# Antibody substitutions at a mixed surface of MoaD

The target is bacterial MoaD, the small subunit of molybdopterin synthase. The site poses a chemical problem: oily side chains sit beside acidic and basic ones, and next to them runs a loop that offers mostly backbone and small residues. A binder has to answer each kind of surface with a suitable partner. Here the binder is an antibody Fv, with one heavy and one light chain. All structures and all verdicts on binding below are computed predictions; nothing has been measured.

Target, MoaD: MATVIIPTPLRKFTNNTAKLEVKAENIQQTVDELTLNFPDLKKHLLDEKGQIRSFVNIFVGNDDIRDLQQEQTSVKTDTVISIVPAIAGGYA

Starting Fv, heavy then light chain: VH: DVKLVESGGGLVKLGGSLKLSCAASGFDFRFSSMSWVRQTPEKRLELVAVIDPTSRKIYYPDTVKGRFTISRDNAQNTLYLQMSSLKSEDTALYYCARLEQGFDIYIDYWGQGTTLTVSS VL: DVVMTQTPLSLPVSLGDQASISCRSSQSLLNEEGDNALHWYLQKPGQSPKLLIYKASDRASGVPDRFSGSGSGTDFTLKISRVEAEDLGVYFCSQGLKLPITFGGGTKLEIK

Here is the predicted structure of the unmutated complex.
Amino acid sequence: MATVIIPTPLRKFTNNTAKLEVKAENIQQTVDELTLNFPDLKKHLLDEKGQIRSFVNIFVGNDDIRDLQQEQTSVKTDTVISIVPAIAGGYA
Amino acid sequence: DVKLVESGGGLVKLGGSLKLSCAASGFDFRFSSMSWVRQTPEKRLELVAVIDPTSRKIYYPDTVKGRFTISRDNAQNTLYLQMSSLKSEDTALYYCARLEQGFDIYIDYWGQGTTLTVSS
Amino acid sequence: DVVMTQTPLSLPVSLGDQASISCRSSQSLLNEEGDNALHWYLQKPGQSPKLLIYKASDRASGVPDRFSGSGSGTDFTLKISRVEAEDLGVYFCSQGLKLPITFGGGTKLEIK
Repeated sequence: MATVIIPTPLRKFTNNTAKLEVKAENIQQTVDELTLNFPDLKKHLLDEKGQIRSFVNIFVGNDDIRDLQQEQTSVKTDTVISIVPAIAGGYA
Repeated sequence: DVKLVESGGGLVKLGGSLKLSCAASGFDFRFSSMSWVRQTPEKRLELVAVIDPTSRKIYYPDTVKGRFTISRDNAQNTLYLQMSSLKSEDTALYYCARLEQGFDIYIDYWGQGTTLTVSS
Repeated sequence: DVVMTQTPLSLPVSLGDQASISCRSSQSLLNEEGDNALHWYLQKPGQSPKLLIYKASDRASGVPDRFSGSGSGTDFTLKISRVEAEDLGVYFCSQGLKLPITFGGGTKLEIK
């Protein structure tokens, strides 16, 4: 079971739970499992096309999945996944 | 306890450069969006820059774009502001600030600030 | 940029009075969640600003219940039911819906 760390603003959508366990083998399956188990979380993680929203960062350990294989980034039983809000809007 | 400690302020001539630092502790800096906010001598508050945890999303208002660079070292828990081509209107008290965000953004912790004075 | 307008600029009070501060935005601050992205900060004399109220009406940790925020869309109010000496300082409203984050000009709460 991998561990998912839920950011404080989203915990109201996970029954006030900060840490969740998932059986997923990659980040896509992790997001699928989270949104299946917590439907109200879906609009906060995914856009209308089902893609991870641009204002959501996902880390595997210390690494942003954008520097890895994105949604196909592997997840193992000792993996810690952190969901972290990003800045919405403007670009540098 | 959350601590944000700014340093590097001082007196700088018009057109000069200065780099501010902010040492962060008491929270996981790697996962926080951070900002610099300044308070002018008239006490007006203005956003200077925002950087997300990954440094992939950075924002500058037009007043500083091209002159200022926000950066972070997550291994050292340090936020930076490199300022160049300084103008008299850049004279202000500069705060390091931690952002809390979801569908909107607010500052949940402010440092004590470091003063920049730009002189002719 | 979203323009934030505070009134009054100065608010002299006696201790124990009720105080009311108005903040207006140039556009609606309702976000996709139905929350108002309107936040209040208090800067006490000689100190940095501190978060007081977020999302128009939610008190930050450690903020007494004599502080209340209300309003929606473009018109917002901060009320202090019984002003105490520790409440004196400058109050700023701020919008966090769009970058750049913008601030009102401040309201100085001071003794008559």

Numbering runs sequentially along each chain. At the outset, heavy Arg56 pairs with target Asp64 and Asp67, heavy Phe31 lies on target Phe59 and Val84, and heavy Gln101 and Val50 meet target Ile87. This starting Fv is the first baseline, and each design is compared with the baseline of its moment.

## 1. Heavy position 102

Heavy Gly102, in CDR-H3, has no side chain and only grazes target Phe55. What does the substitution Gly102Phe do?

Result: Computed binding goes up, and this design becomes the baseline. Phe102 covers target Pro9, Leu10 and Pro85, probably because a large nonpolar ring suits this oily patch.

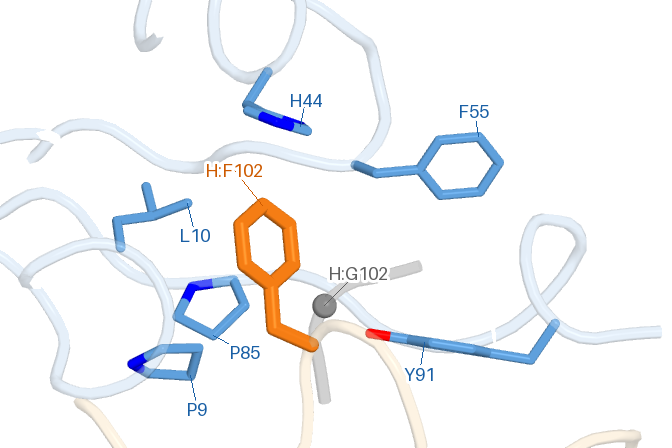
Heavy Gly102Phe near target Pro9, Leu10 and Pro85, with the old residue gray, the new one orange and the target blue. The close-ups each come from a single predicted structure, whose polar contacts are dashed; the text follows the consensus of the predictions, so the two can differ.

## 2. Heavy positions 52 and 56

In CDR-H2, heavy Asp52 touches target Ala86, while heavy Arg56 forms salt bridges with Asp64 and Asp67 and lies on Arg66. How does the pair Asp52Ala and Arg56Thr fare?

Result: Predicted binding is far weaker, so the baseline stays. The model places neither new side chain reliably. Threonine has no charge to offer the two aspartates, a likely part of the loss, though the pair cannot be separated.

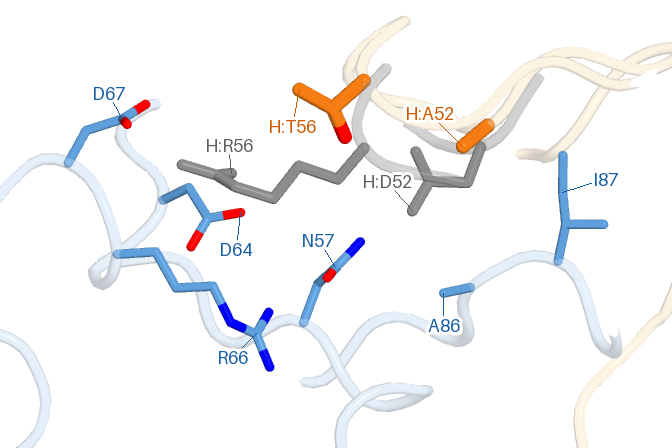
Heavy Asp52Ala and Arg56Thr near target Asp64, Asp67 and Ala86.

## 3. Heavy positions 31 and 104

Heavy Phe31, in CDR-H1, rests on target Phe59, Ser82 and Val84. Heavy Asp104, in CDR-H3, has no lasting contact. What follows from Phe31Ile with Asp104Phe?

Result: The design is less likely to bind, by the model, and is not kept. Ile31 still meets Phe59 and Val84 but loses Ser82, perhaps because it is smaller than phenylalanine. Phe104 finds no steady partner, and its share of the loss is unknown.

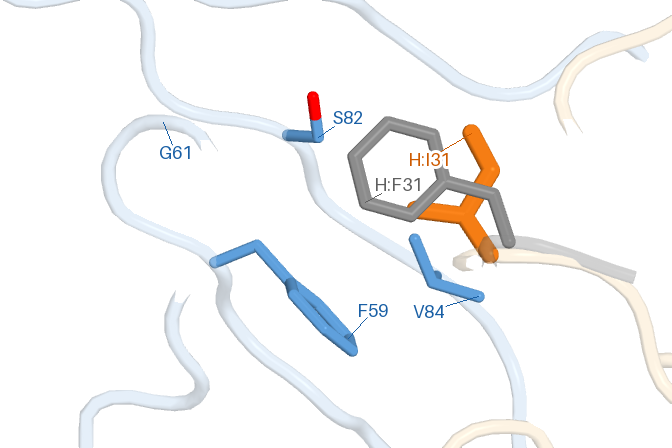
Heavy Phe31Ile beside target Phe59, Ser82 and Val84.

## 4. Heavy positions 33 and 54

Heavy Ser33 touches target Ile87, and heavy Thr54 meets Asn57, Phe59 and Asp64. Can the site take Ser33Tyr together with Thr54Ile?

Result: The pair is predicted to be severely damaging, and the baseline is unchanged. Neither new side chain settles into a dependable position. Tyrosine's bulk may be too much where serine sat, but Thr54Ile could contribute as well.

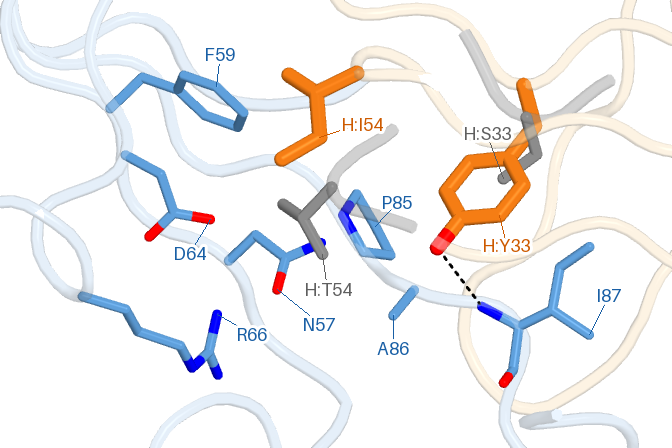
Heavy Ser33Tyr and Thr54Ile near target Asn57, Phe59 and Ile87.

## 5. Heavy position 57

Heavy Lys57, in CDR-H2, lies against target Ile87. Lys57Arg keeps the positive charge and changes the shape of the group that carries it. Does that matter?

Result: Predicted binding is essentially unchanged, and the baseline stays. Arg57 hydrogen-bonds to target Ser54 and lies on Phe55, giving up Ile87. The like charge may explain why the exchange is tolerated.

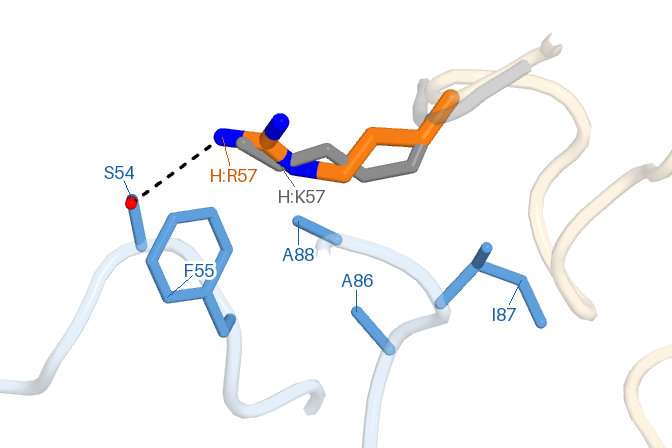
Heavy Lys57Arg near target Ser54, Phe55 and Ile87.

## 6. Heavy position 52 and light position 99

Heavy Asp52 again touches target Ala86, and light Leu99, in CDR-L3, covers Tyr91. What do heavy Asp52Thr and light Leu99Ser do together?

Result: Computed binding goes down, and the design is set aside. Neither replacement has a trustworthy placement. Serine is smaller and more polar than leucine, so it probably covers Tyr91 less well; how much each substitution costs remains open.

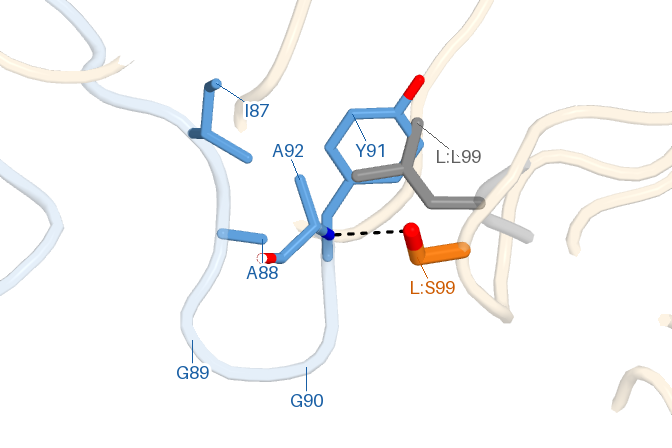
Light Leu99Ser near target Ile87, Gly90 and Tyr91.

## 7. Heavy position 31 and light position 33

Heavy Phe31 holds target Phe59, Ser82 and Val84, while light Glu33, in CDR-L1, brushes Phe13 and His44. How do heavy Phe31Met and light Glu33Ile perform?

Result: The pair is predicted to impair binding, and the baseline remains. Met31 keeps Phe59 and Val84 but not Ser82, while Ile33 now lies on His44 and heavy Phe103 gains Phe55. Losing the aromatic ring at position 31 may outweigh those gains, though the pair hides each share.

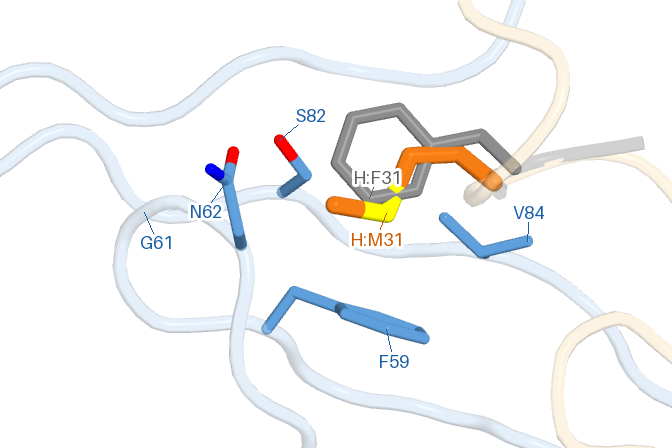
Heavy Phe31Met beside target Phe59, Ser82 and Val84.

## 8. Heavy position 33

Heavy Ser33 touches target Ile87. Ser33Thr, tried alone, adds one methyl group. What changes?

Result: Almost nothing; the substitution is predicted to be tolerated, without replacing the baseline. Thr33 lightly touches Pro85 and Ile87, and the small increase in size seems to fit.

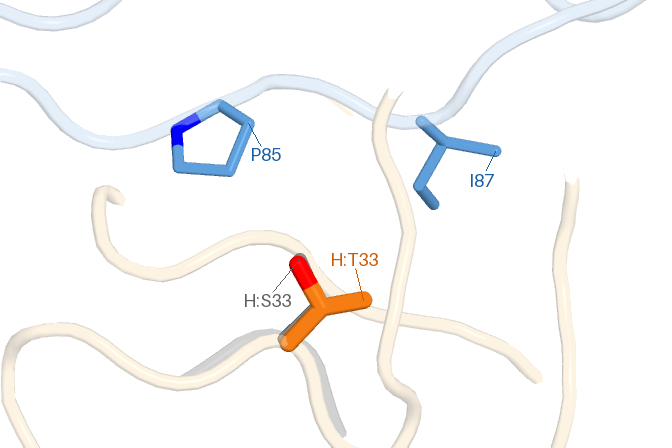
Heavy Ser33Thr near target Pro85 and Ile87.

## 9. Heavy positions 56 and 57

Heavy Arg56 pairs with target Asp64 and Asp67 and lies on Arg66, while its neighbor Lys57 meets Ile87. What happens with Arg56Glu and Lys57Ile?

Result: Predicted binding is much weaker, and the design is dropped. Neither side chain is placed with confidence. Glutamate would bring negative charge toward two aspartates, so repulsion is a reasonable suspect, but Lys57Ile may add to the damage.

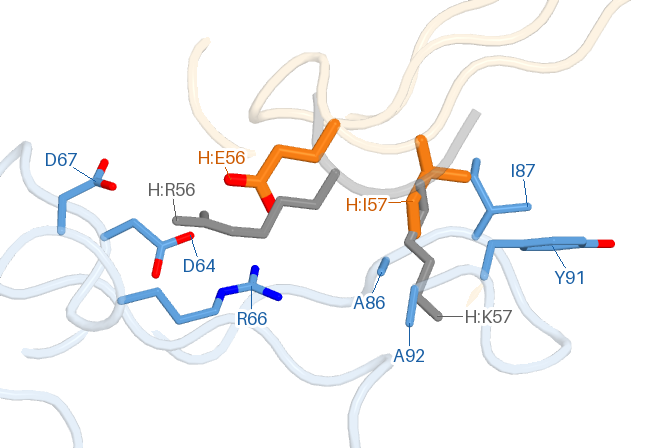
Heavy Arg56Glu and Lys57Ile near target Asp64, Asp67 and Ile87.

## 10. Heavy positions 33 and 101

Heavy Ser33 touches target Ile87. Heavy Gln101, in CDR-H3, also lies on Ile87, and its side chain hydrogen-bonds to the backbone of Ala86. What do Ser33Thr and Gln101Val do together?

Result: Computed binding goes up sharply, and the pair enters the baseline. Thr33 grazes Pro85 and Ile87, and Val101 lies on the same two residues. Since Ser33Thr alone made no real difference, the gain points to Gln101Val or to the combination. A nonpolar side chain probably suits these oily neighbors better than an amide, even with a hydrogen bond lost.

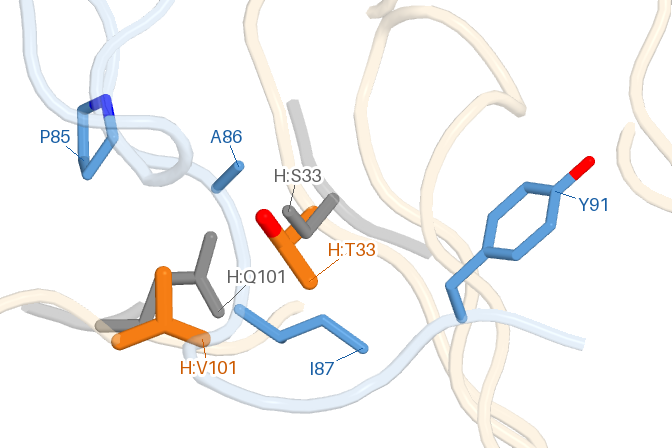
Heavy Ser33Thr and Gln101Val near target Pro85, Ala86 and Ile87.

## 11. Heavy positions 50 and 57

Heavy Val50 lies on target Ile87, and Lys57 touches Ser54, Ile87 and Gly90. How does Val50His with Lys57Arg compare?

Result: The design is more likely to bind, by the model, and becomes the baseline. His50 keeps Ile87. The Arg57 side chain hydrogen-bonds to Ser54 and to the backbone of Ile87 and Ala88 and lies on Phe55 and Tyr91, while its own backbone bonds to Tyr91. Heavy Tyr59 gains Gly90, and heavy Ile105 and light Leu99 gain Ile87; heavy Glu100 loses Pro9. Arginine's ability to form several hydrogen bonds may help, but the credit is shared.

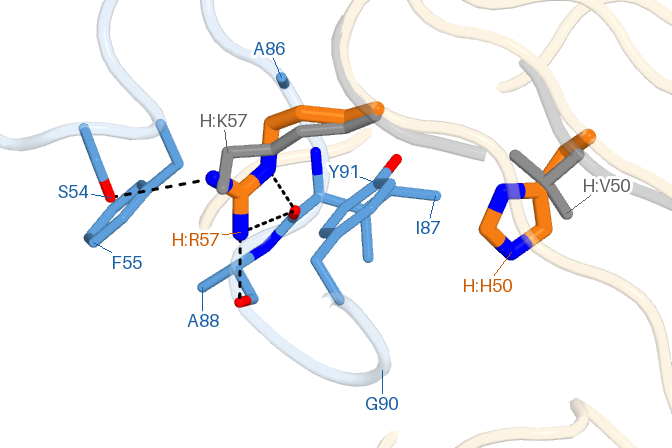
Heavy Val50His and Lys57Arg near target Ser54, Ile87 and Tyr91.

## 12. Heavy positions 56 and 58

Heavy Arg56 still bridges to target Asp64 and Asp67, and heavy Ile58 grazes Tyr91. What is the effect of Arg56Pro and Ile58Thr?

Result: The pair is predicted to be highly damaging, so the baseline holds. Neither new residue keeps a steady contact, and Arg57 loses Ser54 and Phe55. Proline cannot replace arginine's charge, the likeliest reason, although Ile58Thr is not tested separately.

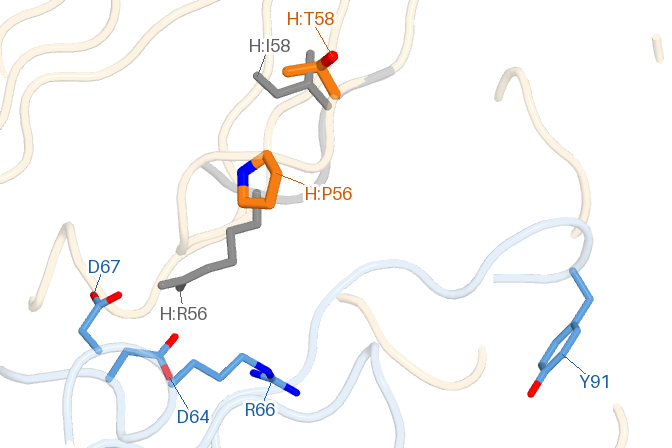
Heavy Arg56Pro and Ile58Thr near target Asp64, Asp67 and Tyr91.

## 13. Heavy positions 57 and 99

Heavy Arg57 hydrogen-bonds along the target's Ile87 to Tyr91 stretch and to Ser54; heavy Leu99 grazes Ile87. What do Arg57Phe and Leu99Ile do?

Result: Computed binding falls steeply, and the design is not carried forward. Phe57 touches Phe55 and Ala86, while His50 loses Ile87 and Tyr59 loses Gly90. Phenylalanine's side chain cannot hydrogen-bond as arginine's does, which probably matters; Ile99 makes no steady contact.

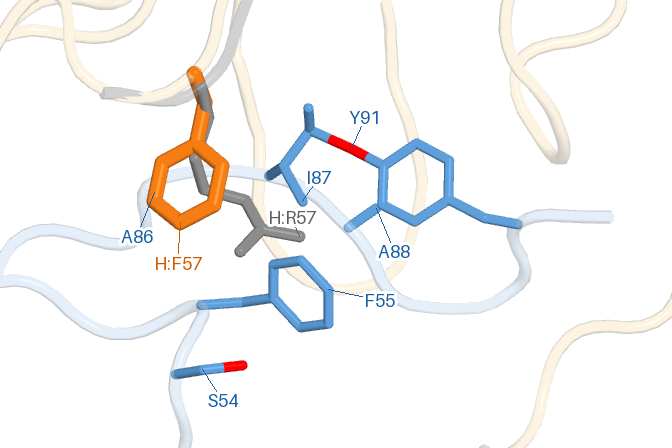
Heavy Arg57Phe near target Ser54, Phe55 and Tyr91.

## 14. Heavy positions 57 and 102

Heavy Arg57 has the contacts just described, and heavy Phe102 covers target Pro9, Leu10, His44, Phe55 and Pro85. What follows from Arg57Val with Phe102Gln?

Result: Predicted binding is far weaker, and the baseline stands. Val57 only skims Ile87, and Gln102 keeps Pro9, Leu10 and Pro85 but not His44 or Phe55. Both changes remove chemistry the site seemed to use: hydrogen bonding at 57, an aromatic ring at 102. Their shares cannot be split.

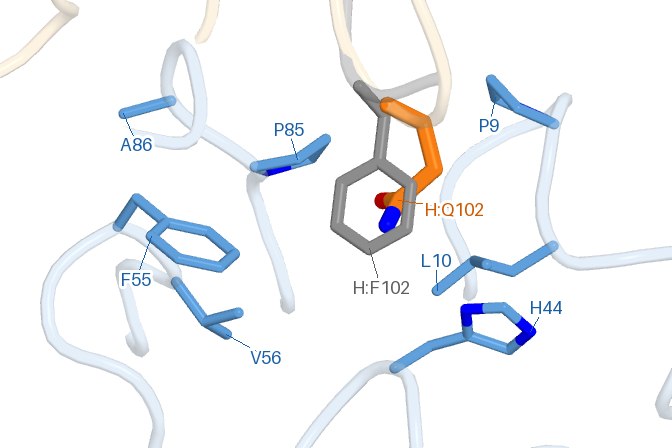
Heavy Phe102Gln near target Pro9, His44 and Phe55.

## 15. Heavy position 103 and light position 33

Heavy Phe103 lies on target Pro9, Leu10, Phe13 and His44, and light Glu33 forms a salt bridge with Lys12. How do heavy Phe103Leu and light Glu33Asp fare?

Result: The design is less likely to bind, by the model, and is rejected. Leu103 keeps only His44, plausibly because it is smaller. Asp33 pairs with Lys43 instead of Lys12, so the effect of that substitution is unclear.

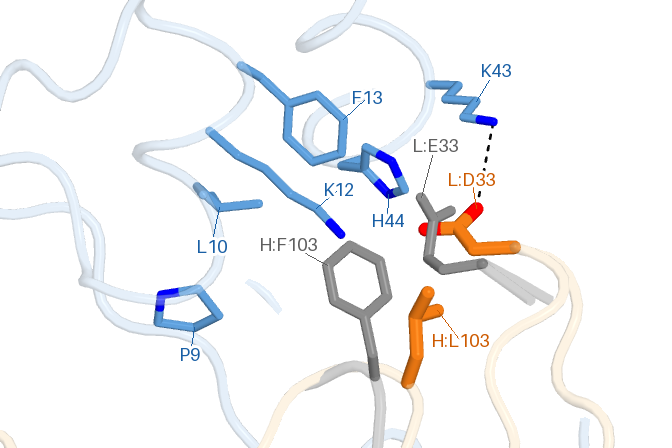
Heavy Phe103Leu and light Glu33Asp near target Lys12, Phe13, Lys43 and His44.

## 16. Heavy positions 50 and 102

Heavy His50 lies on target Ile87, and Phe102 covers Pro9, Leu10, His44, Phe55 and Pro85. What do His50Val and Phe102Tyr do?

Result: The pair is predicted to impair binding, leaving the baseline as it was. Val50 keeps Ile87; Tyr102 keeps every Phe102 contact and adds a hydrogen bond to His44. However, Arg57 loses Ala88 and Tyr91, and Tyr59 loses Gly90. Tyrosine's added polarity may suit the oily patch less well, but the contacts do not settle which substitution is responsible.

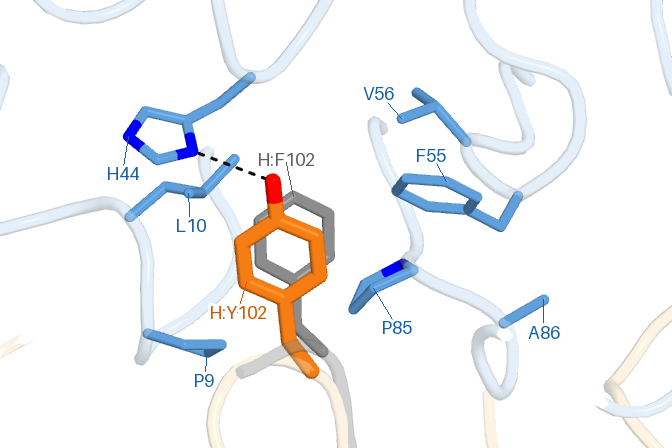
Heavy Phe102Tyr near target Pro9, His44 and Phe55.

## 17. Heavy position 100

Heavy Glu100, in CDR-H3, only brushes target Pro9. What does Glu100Tyr do on its own?

Result: Computed binding drops severely, and the baseline does not change. Tyr100 has no dependable position. So slight a contact does not explain so large a loss; tyrosine's greater bulk may disturb the loop.

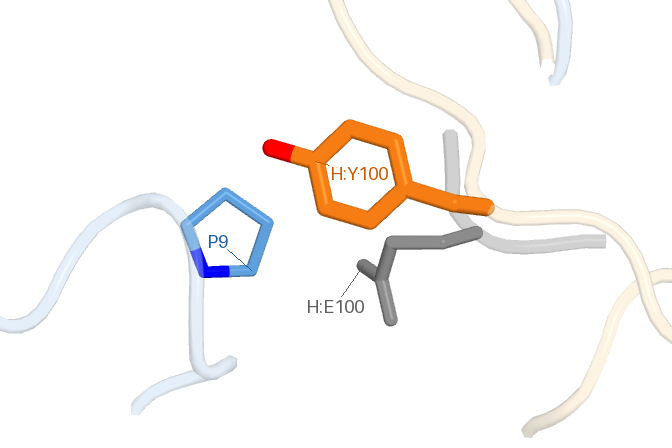
Heavy Glu100Tyr near target Pro9.

## The design that remains

The best design carries heavy Ser33Thr, Val50His, Lys57Arg, Gln101Val and Gly102Phe. Its predicted binding is far stronger than that of the starting Fv.

Final Fv, heavy then light chain: VH: DVKLVESGGGLVKLGGSLKLSCAASGFDFRFSTMSWVRQTPEKRLELVAHIDPTSRRIYYPDTVKGRFTISRDNAQNTLYLQMSSLKSEDTALYYCARLEVFFDIYIDYWGQGTTLTVSS VL: DVVMTQTPLSLPVSLGDQASISCRSSQSLLNEEGDNALHWYLQKPGQSPKLLIYKASDRASGVPDRFSGSGSGTDFTLKISRVEAEDLGVYFCSQGLKLPITFGGGTKLEIK

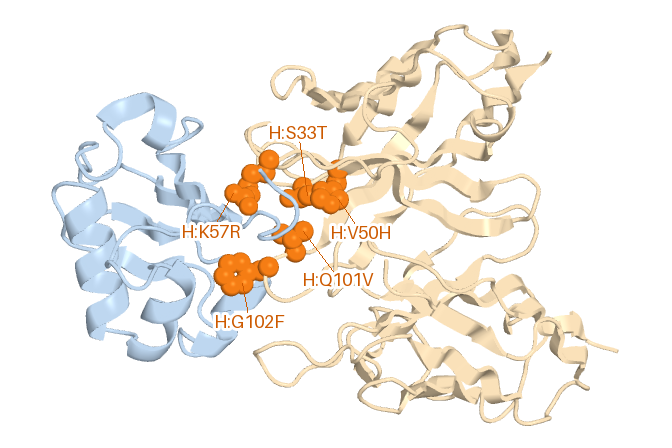
The whole final complex, with target pale blue, binder pale orange and the side chains that differ from the start as orange spheres.

## What MoaD asks of a binder

The predictions favor a nonpolar CDR-H3. Heavy Phe102 covers target Pro9, Leu10 and Pro85, and its gain from glycine is seen alone. Phe103 beside it also seems worth keeping, and Val101 suits Pro85 and Ile87. Heavy Phe31 appears to want its aromatic ring against Phe59 and Val84, since isoleucine and methionine both accompany losses, each within a pair.

Charge matters next to the oil. Heavy Arg56 faces target Asp64 and Asp67, and all three designs that replace it are much weaker, though always with a second substitution. Position 57 favors a basic side chain: lysine and arginine serve alike when exchanged alone, while isoleucine, phenylalanine and valine appear only in poor pairs. Histidine at 50 looks useful alongside Arg57, but is never tested alone.

Small residues suit heavy position 33, where threonine is tolerated and tyrosine appears in a damaging pair. Heavy Glu100 is best left alone, for reasons the contacts do not show. Heavy Asp52, light Leu99 and light Glu33 also look worth keeping, with less certainty. The model's clearest warnings are against giving up positive charge near the aspartates and against adding bulk at position 100.